Engineer: The target is a BolA family transcriptional regulator from Enterobacterales: MKNSEIQKLLMTSLPLDKVYVDSDDNHHFKIVAIGEIFNKLNYVQKQQLIYQPLAKYISDQTIHAVSIKTYTPKEWSYNKKLM

The starting antibody Fv, numbered sequentially along each chain, is: VH: QVQLQQSGPELVRPGVSVKISCKGSGYSLTSPLIHWVKQSHAESLEWIGVISPKSGLTNYNQKFKDKATMTVDISSSTAYLELARLTSEDSAIYYCARMNPYLPTQDYWGQGTLVTVSS VL: DIVMTQTPKFLLVSAGDKVTITCKASQSVMNYVTWYQQKPGQSPKLLIYYFFNRHTGVPDRFTGSGYGTDFTFTISTVQAEDLAVYFCQQNYDATYTFGGGTKVEIK

Analyst: All structures and binding effects here are computed, not measured.

Engineer: What does light p.Tyr32Ile do?

Analyst: It is predicted to diminish binding. Light Tyr32, in CDR-L1, rests against Gln52 on a target helix, and with isoleucine no reliable complex emerges. A branched aliphatic side chain may be a poor replacement for that flat ring.

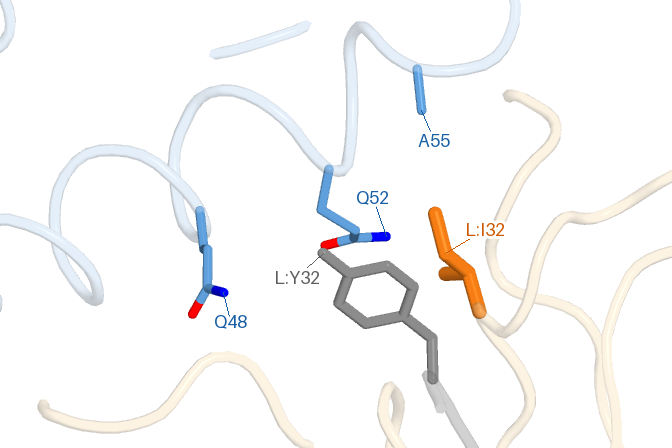
Light p.Tyr32Ile is shown near target Gln48, Gln52 and Ala55, with the old side chain gray, the new one orange and target residues blue. Throughout, dashed lines are the polar contacts of just the one model drawn; a bond that most other predictions lack is treated as absent in the text.

Engineer: What about heavy p.Ser31Tyr + p.Leu33Ile with light p.Tyr32Asn?

Analyst: Predicted binding is essentially unchanged, so the starting design remains the reference. In CDR-H1, Leu33 lies against target Thr12, Ser13 and Leu14, whereas isoleucine only grazes that stretch. Heavy Tyr31 finds no stable partner, and light Asn32 still meets target Gln52. CDR-H2 loses contacts with target Lys8, Thr12 and Asp17, which leaves the neutral outcome unexplained.

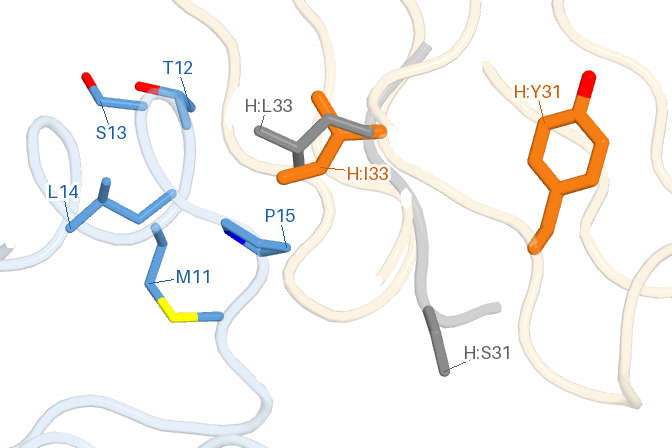
Heavy p.Ser31Tyr + p.Leu33Ile is shown beside target Met11 through Pro15.

Engineer: And heavy p.Leu33His + p.Val50Ala + p.Ser52Ile?

Analyst: The predicted effect is strongly negative, with no dependable binding pose. In the reference, heavy Leu33 and Val50 both contact target Thr12, while heavy Ser52 skims Met11. Changing the size of all three probably spoils the fit around the end of this target helix.

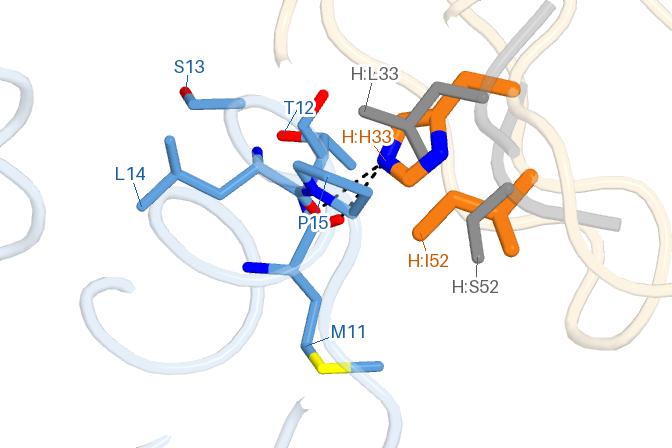
Heavy p.Leu33His + p.Ser52Ile is shown beside target Met11 through Pro15.

Engineer: How does heavy p.Leu33Asn + p.Leu57Glu fare with light p.Val33Leu?

Analyst: Predicted affinity increases, and this variant becomes the reference. Heavy Asn33 trades leucine's packing for hydrogen bonds to the backbone of target Met11 and Thr12. Helix ends expose backbone carbonyls, which plausibly suit a small amide. Heavy Glu57 stays against target Lys8 but lets go of Met11, now contacted by heavy Ser55, and heavy Tyr102 gains target Lys40. Light residue 33 makes no lasting target contact in either form. The credit cannot be divided among the three substitutions.

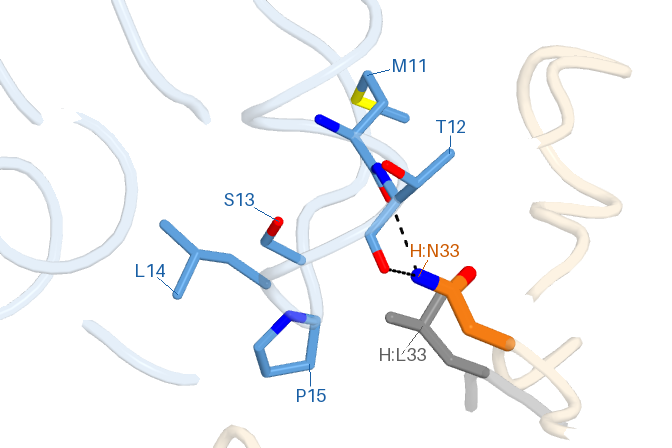
Heavy p.Leu33Asn is shown beside target Met11 through Pro15.

Engineer: What happens with light p.Tyr32Phe?

Analyst: Predicted binding is reduced. The ring still sits on target Gln52 without its hydroxyl, while heavy Tyr102 loses target Lys40. The local contacts offer no clear explanation.

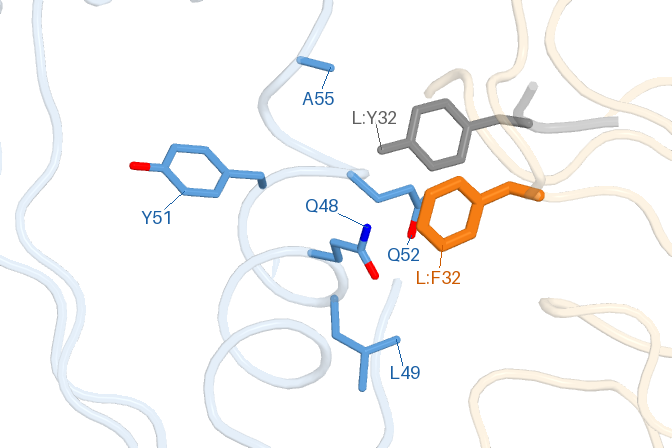
Light p.Tyr32Phe is shown with target Gln48, Leu49, Tyr51, Gln52 and Ala55.

Engineer: And heavy p.Pro32Tyr?

Analyst: This substitution is predicted to boost binding and is carried forward. The proline has no consistent target contact, and the tyrosine only brushes target Pro15, but the pose shifts. Heavy Lys54 and Pro101 now meet Pro15, and heavy Glu57 reaches target Met11. In exchange, heavy Asn33 and Ser55 give up their Met11 interactions, and heavy Val50 leaves target Thr12. The benefit may come from reseating the loops more than from the ring's own contact.

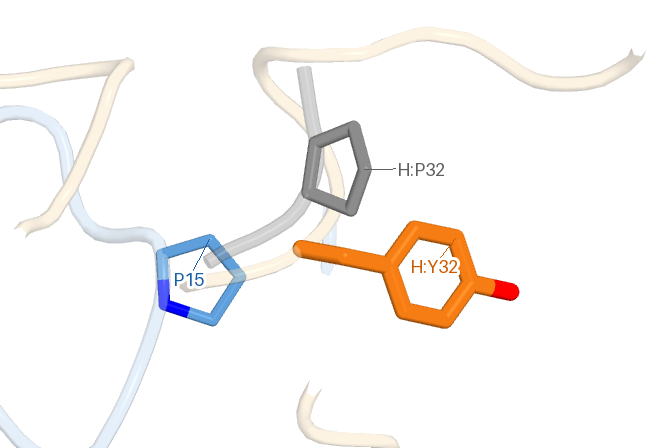
Heavy p.Pro32Tyr is shown near target Pro15, with the old binder superimposed on the new pose.

Engineer: How does light p.Tyr32Phe behave in this new pose?

Analyst: Predicted affinity decreases again. Either ring covers target Gln52 and Ala55, although heavy Lys54 loses target Pro15 in the variant. Why the hydroxyl should matter remains unclear.

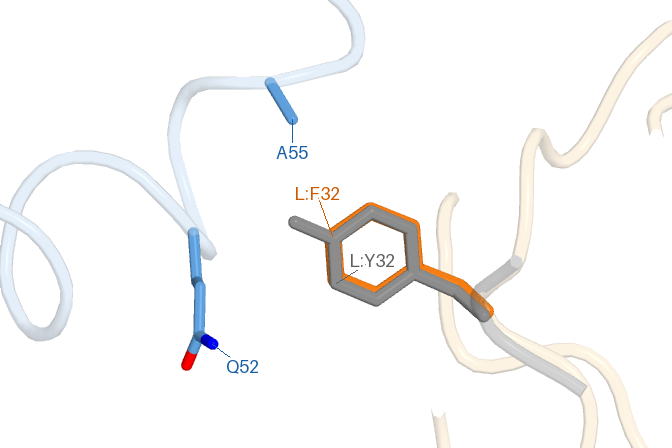
Light p.Tyr32Phe is shown with target Gln52 and Ala55.

Engineer: What about the same exchange in CDR-L3, light p.Tyr92Phe?

Analyst: Predicted binding is about the same, and the reference stands. Both rings lie against target Ala55 and Lys56, so the hydroxyl appears dispensable here.

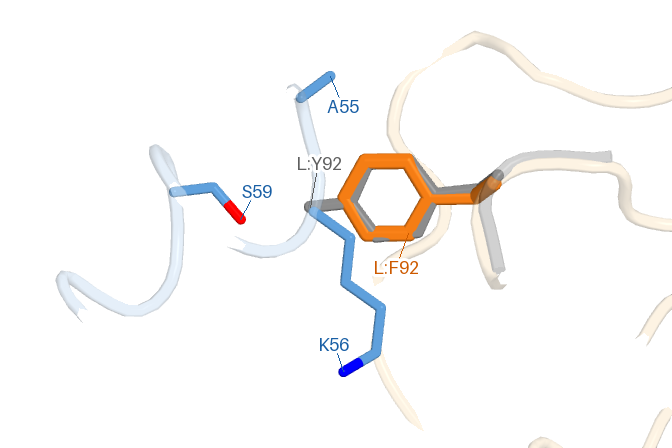
Light p.Tyr92Phe is shown with target Ala55, Lys56 and Ser59.

Engineer: And light p.Asn91Ser + p.Tyr92Phe + p.Ala94Pro?

Analyst: The predicted effect is neutral, so these are not kept. Light Ser91 gives up a faint contact with target Gln52, Phe92 preserves the ring's packing, and Pro94 fits more closely than alanine against target Leu9 and Tyr57. Heavy Lys54 gains target Leu16, and the heavy Thr58 backbone hydrogen-bonds to target Lys8. Extra contacts evidently need not improve the prediction.

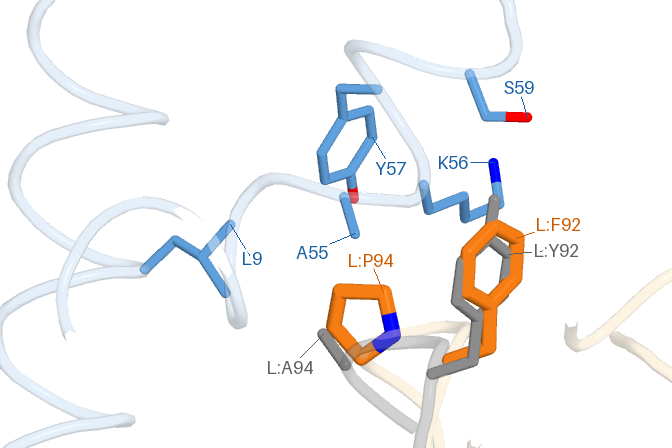
Light p.Tyr92Phe + p.Ala94Pro is shown with target Leu9, Ala55, Lys56, Tyr57 and Ser59.

Engineer: What does light p.Tyr32Lys do?

Analyst: It is predicted to diminish binding. Tyrosine covers target Gln52 and Ala55, but the flexible lysine hardly reaches Gln52, probably offering too little surface. Heavy Lys54 and Tyr102 also lose target Pro15 and Leu49, respectively, though the heavy Thr58 backbone gains a hydrogen bond to target Lys8.

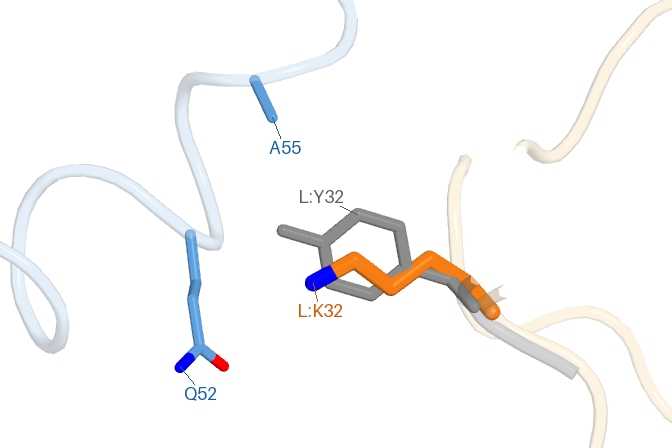
Light p.Tyr32Lys is shown with target Gln52 and Ala55.

Engineer: How about heavy p.Tyr32Leu + p.Asn33Tyr + p.Pro101Thr?

Analyst: Predicted affinity decreases sharply, and the complex cannot be modelled with confidence. The variant removes heavy Tyr32's light touch on target Pro15, Asn33's hydrogen bond to the target Thr12 backbone, and Pro101's packing against target Pro15 and Ile37. A ring at heavy 33 may be too bulky, but it is not the only suspect.

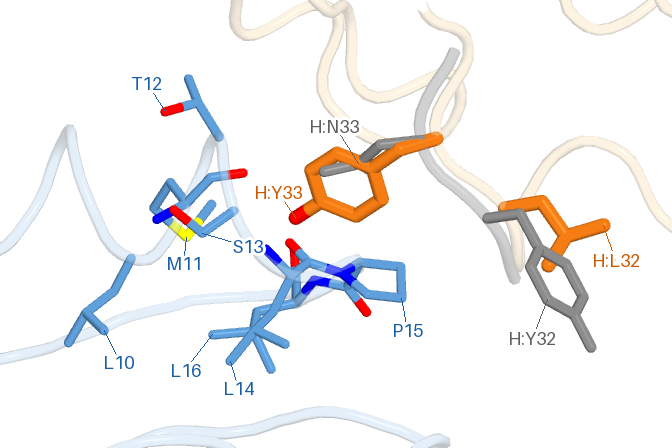
Heavy p.Tyr32Leu + p.Asn33Tyr is shown beside target Leu10 through Leu16, with the variant superimposed on the earlier pose.

Engineer: And heavy p.Ser52Trp + p.Glu57Ser + p.Pro101Tyr?

Analyst: Predicted binding is greatly reduced, again without a trustworthy pose. Heavy Ser52 lies close to target Met11, Leu14 and Pro15, and heavy Pro101, in CDR-H3, nestles against target Pro15 and Ile37. Large rings could crowd both sites, while serine shortens the heavy Glu57 side chain that contacts Met11.

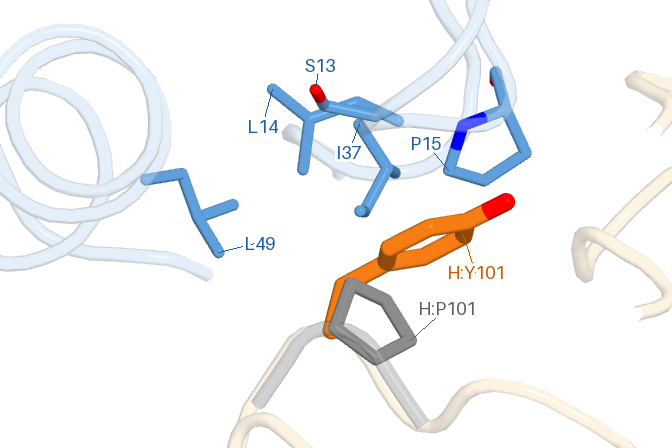
Heavy p.Pro101Tyr is shown with target Ser13, Leu14, Pro15, Ile37 and Leu49, with the variant superimposed on the earlier pose.

Engineer: What comes of heavy p.Ser52Gly + p.Thr58Lys with light p.Asp93Thr?

Analyst: The predicted effect is strongly negative. Light Asp93 forms a salt bridge with target Lys56, whereas threonine keeps the contact without the charge pairing. Heavy Gly52 loses serine's slight contacts, heavy Lys54 leaves target Pro15, and heavy 58 still only skims target Lys8 and Thr12. The missing bridge is a plausible cause, and a new lysine near Lys8 may add repulsion.

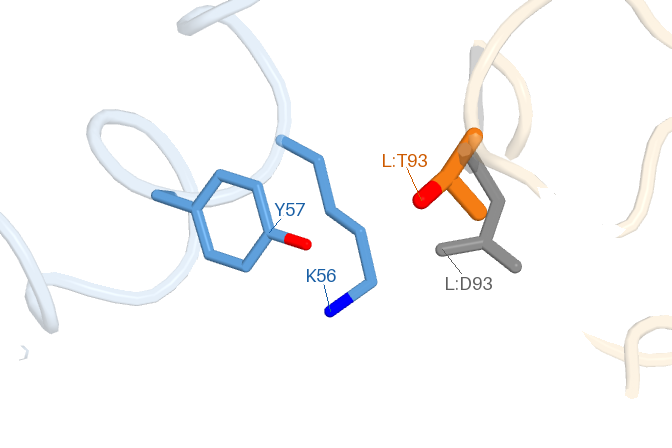
Light p.Asp93Thr is shown with target Lys56 and Tyr57.

Engineer: What about heavy p.Ser52Asn with light p.Met30Gln + p.Tyr32Phe?

Analyst: Predicted binding is improved, making this the reference. Where serine only brushes the target, heavy Asn52 packs against target Met11 and hydrogen-bonds to the backbone of Met11 and Leu16. Heavy Asn33 adds bonds to the target Met11 and Leu14 backbone and meets Pro15, which heavy Lys54 releases. The two amides seem to complement the exposed backbone together. Light Gln30 grazes target Ala55 and Ser59, where methionine has no stable contact. Light Phe32 retains target Gln52 and Ala55; since it is unfavorable alone, it may simply be carried by the others.

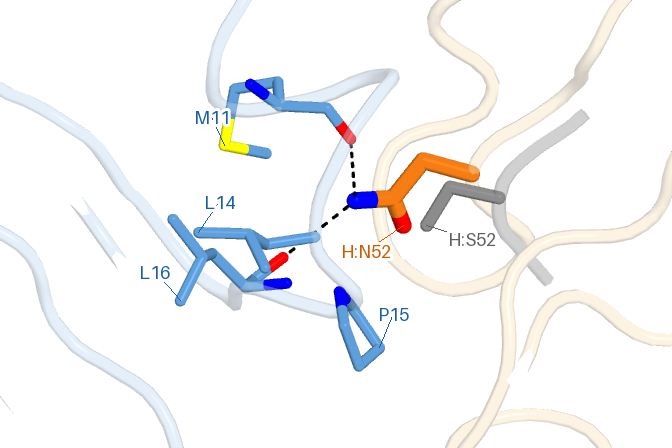
Heavy p.Ser52Asn is shown with target Met11, Leu14, Pro15 and Leu16.

Engineer: And heavy p.Asn59Asp + p.Tyr102Trp with light p.Tyr92Thr?

Analyst: Predicted affinity decreases steeply, even though heavy Asp59 keeps target Thr12 and adds a salt bridge to Lys8. Heavy Trp102 retains target Leu41 and Leu49 but loses tyrosine's packing and backbone hydrogen bond at Ile37. Light Thr92 abandons target Ala55 and scarcely meets Lys56. The losses at these two aromatic sites probably outweigh the new charge pair.

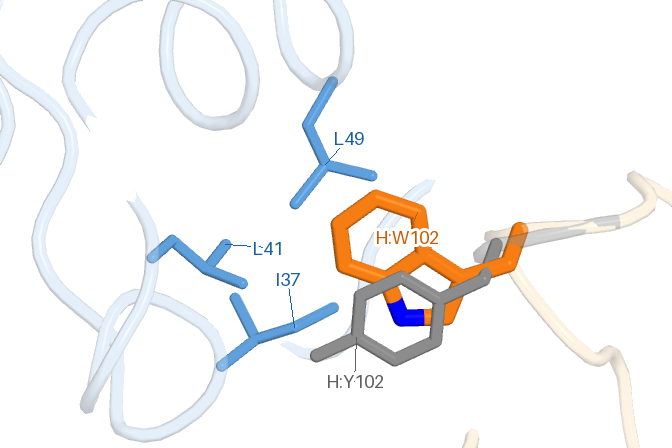
Heavy p.Tyr102Trp is shown with target Ile37, Leu41 and Leu49.

Engineer: What does the reversion light p.Gln30Met do?

Analyst: Its predicted effect is negative. Methionine still brushes target Ala55 but loses Ser59. This isolates a contribution from light Gln30, whose polar tip may suit the serine better, although the contact is faint.

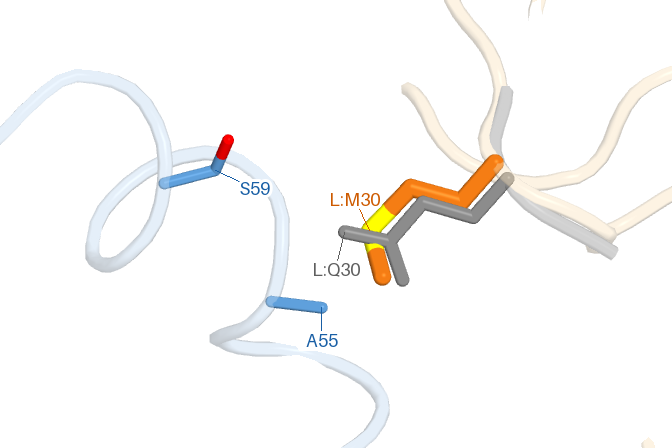
Light p.Gln30Met is shown with target Ala55 and Ser59.

Engineer: How does heavy p.Tyr102Phe + p.Gln106Phe fare with light p.His55Tyr?

Analyst: The combination is predicted to boost binding and becomes the reference. Heavy Phe102 gives up the hydrogen bond to the target Ile37 backbone but stays against Ile37, Leu41 and Leu49, a hydrophobic patch that should suit a nonpolar ring. Heavy 106 and light 55 have no persistent target contact before or after. They could act indirectly, so the source of the gain is unresolved.

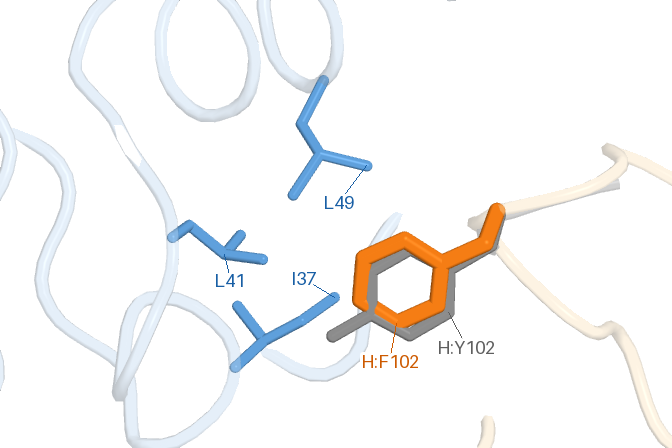
Heavy p.Tyr102Phe is shown with target Ile37, Leu41 and Leu49.

Engineer: And heavy p.Asn33Phe + p.Ser55Val with light p.Phe32Leu?

Analyst: Predicted binding is severely reduced, and no convincing pose remains. Phenylalanine cannot make heavy Asn33's hydrogen bonds to target Met11, Thr12 and Leu14. Valine adds bulk where heavy Ser55 skims target Met11, and light Leu32 removes the ring from target Gln52 and Ala55. Any of these could contribute.

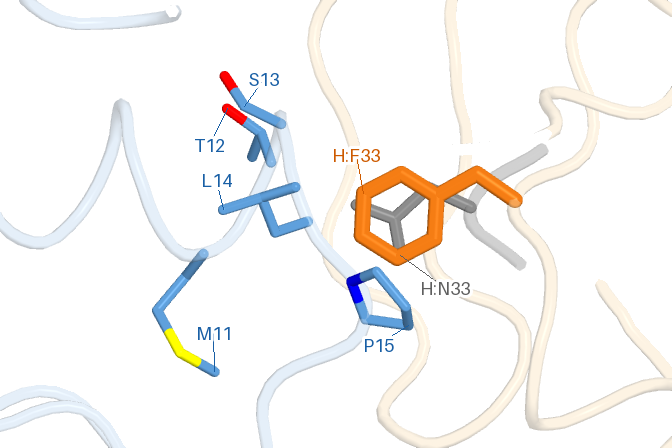
Heavy p.Asn33Phe is shown beside target Met11 through Pro15.

Engineer: Which design is best overall?

Analyst: It is the reference carrying heavy p.Pro32Tyr + p.Leu33Asn + p.Ser52Asn + p.Leu57Glu + p.Tyr102Phe + p.Gln106Phe and light p.Met30Gln + p.Tyr32Phe + p.Val33Leu + p.His55Tyr. Its interface is confidently modelled, and predicted binding is greatly improved over the start.

Its sequence is: VH: QVQLQQSGPELVRPGVSVKISCKGSGYSLTSYNIHWVKQSHAESLEWIGVINPKSGETNYNQKFKDKATMTVDISSSTAYLELARLTSEDSAIYYCARMNPFLPTFDYWGQGTLVTVSS VL: DIVMTQTPKFLLVSAGDKVTITCKASQSVQNFLTWYQQKPGQSPKLLIYYFFNRYTGVPDRFTGSGYGTDFTFTISTVQAEDLAVYFCQQNYDATYTFGGGTKVEIK

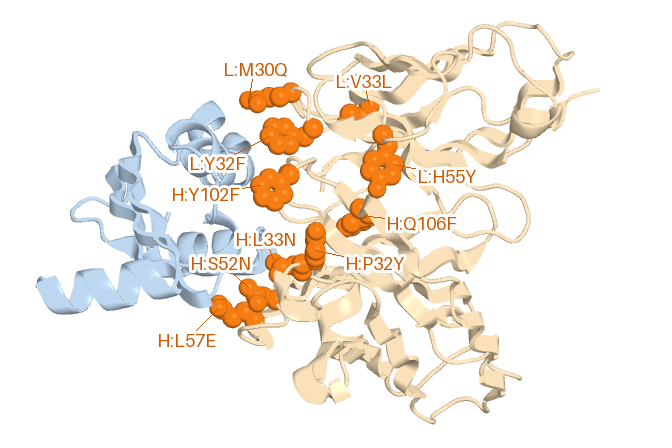
The final complex shows the target in pale blue, the binder in pale orange and the side chains that differ from the start as orange spheres.

Engineer: What does this target want from a binder?

Analyst: The predictions favor small amides at heavy 33 and 52, hydrogen-bonding to the target backbone between Met11 and Leu16. They favor tyrosine over proline at heavy 32, compact Pro101 against target Pro15 and Ile37, and a phenyl-sized ring at heavy 102 on target Ile37, Leu41 and Leu49. Around these, heavy Lys54 pairs with target Asp17, and heavy Glu57 hydrogen-bonds to target Gln7.

On the light chain, they favor rings at 32 and 92 along target Gln52, Ala55 and Lys56, with tyrosine ahead of phenylalanine at 32 in direct comparisons. Glutamine suits light 30, and aspartate at light 93 pairs with target Lys56.

Isoleucine and lysine at light 32 are disfavored individually. The combined variants also argue, less certainly, against rings at heavy 33, bulk at heavy 52 or 101, and losing the ring at light 92 or the charge at light 93.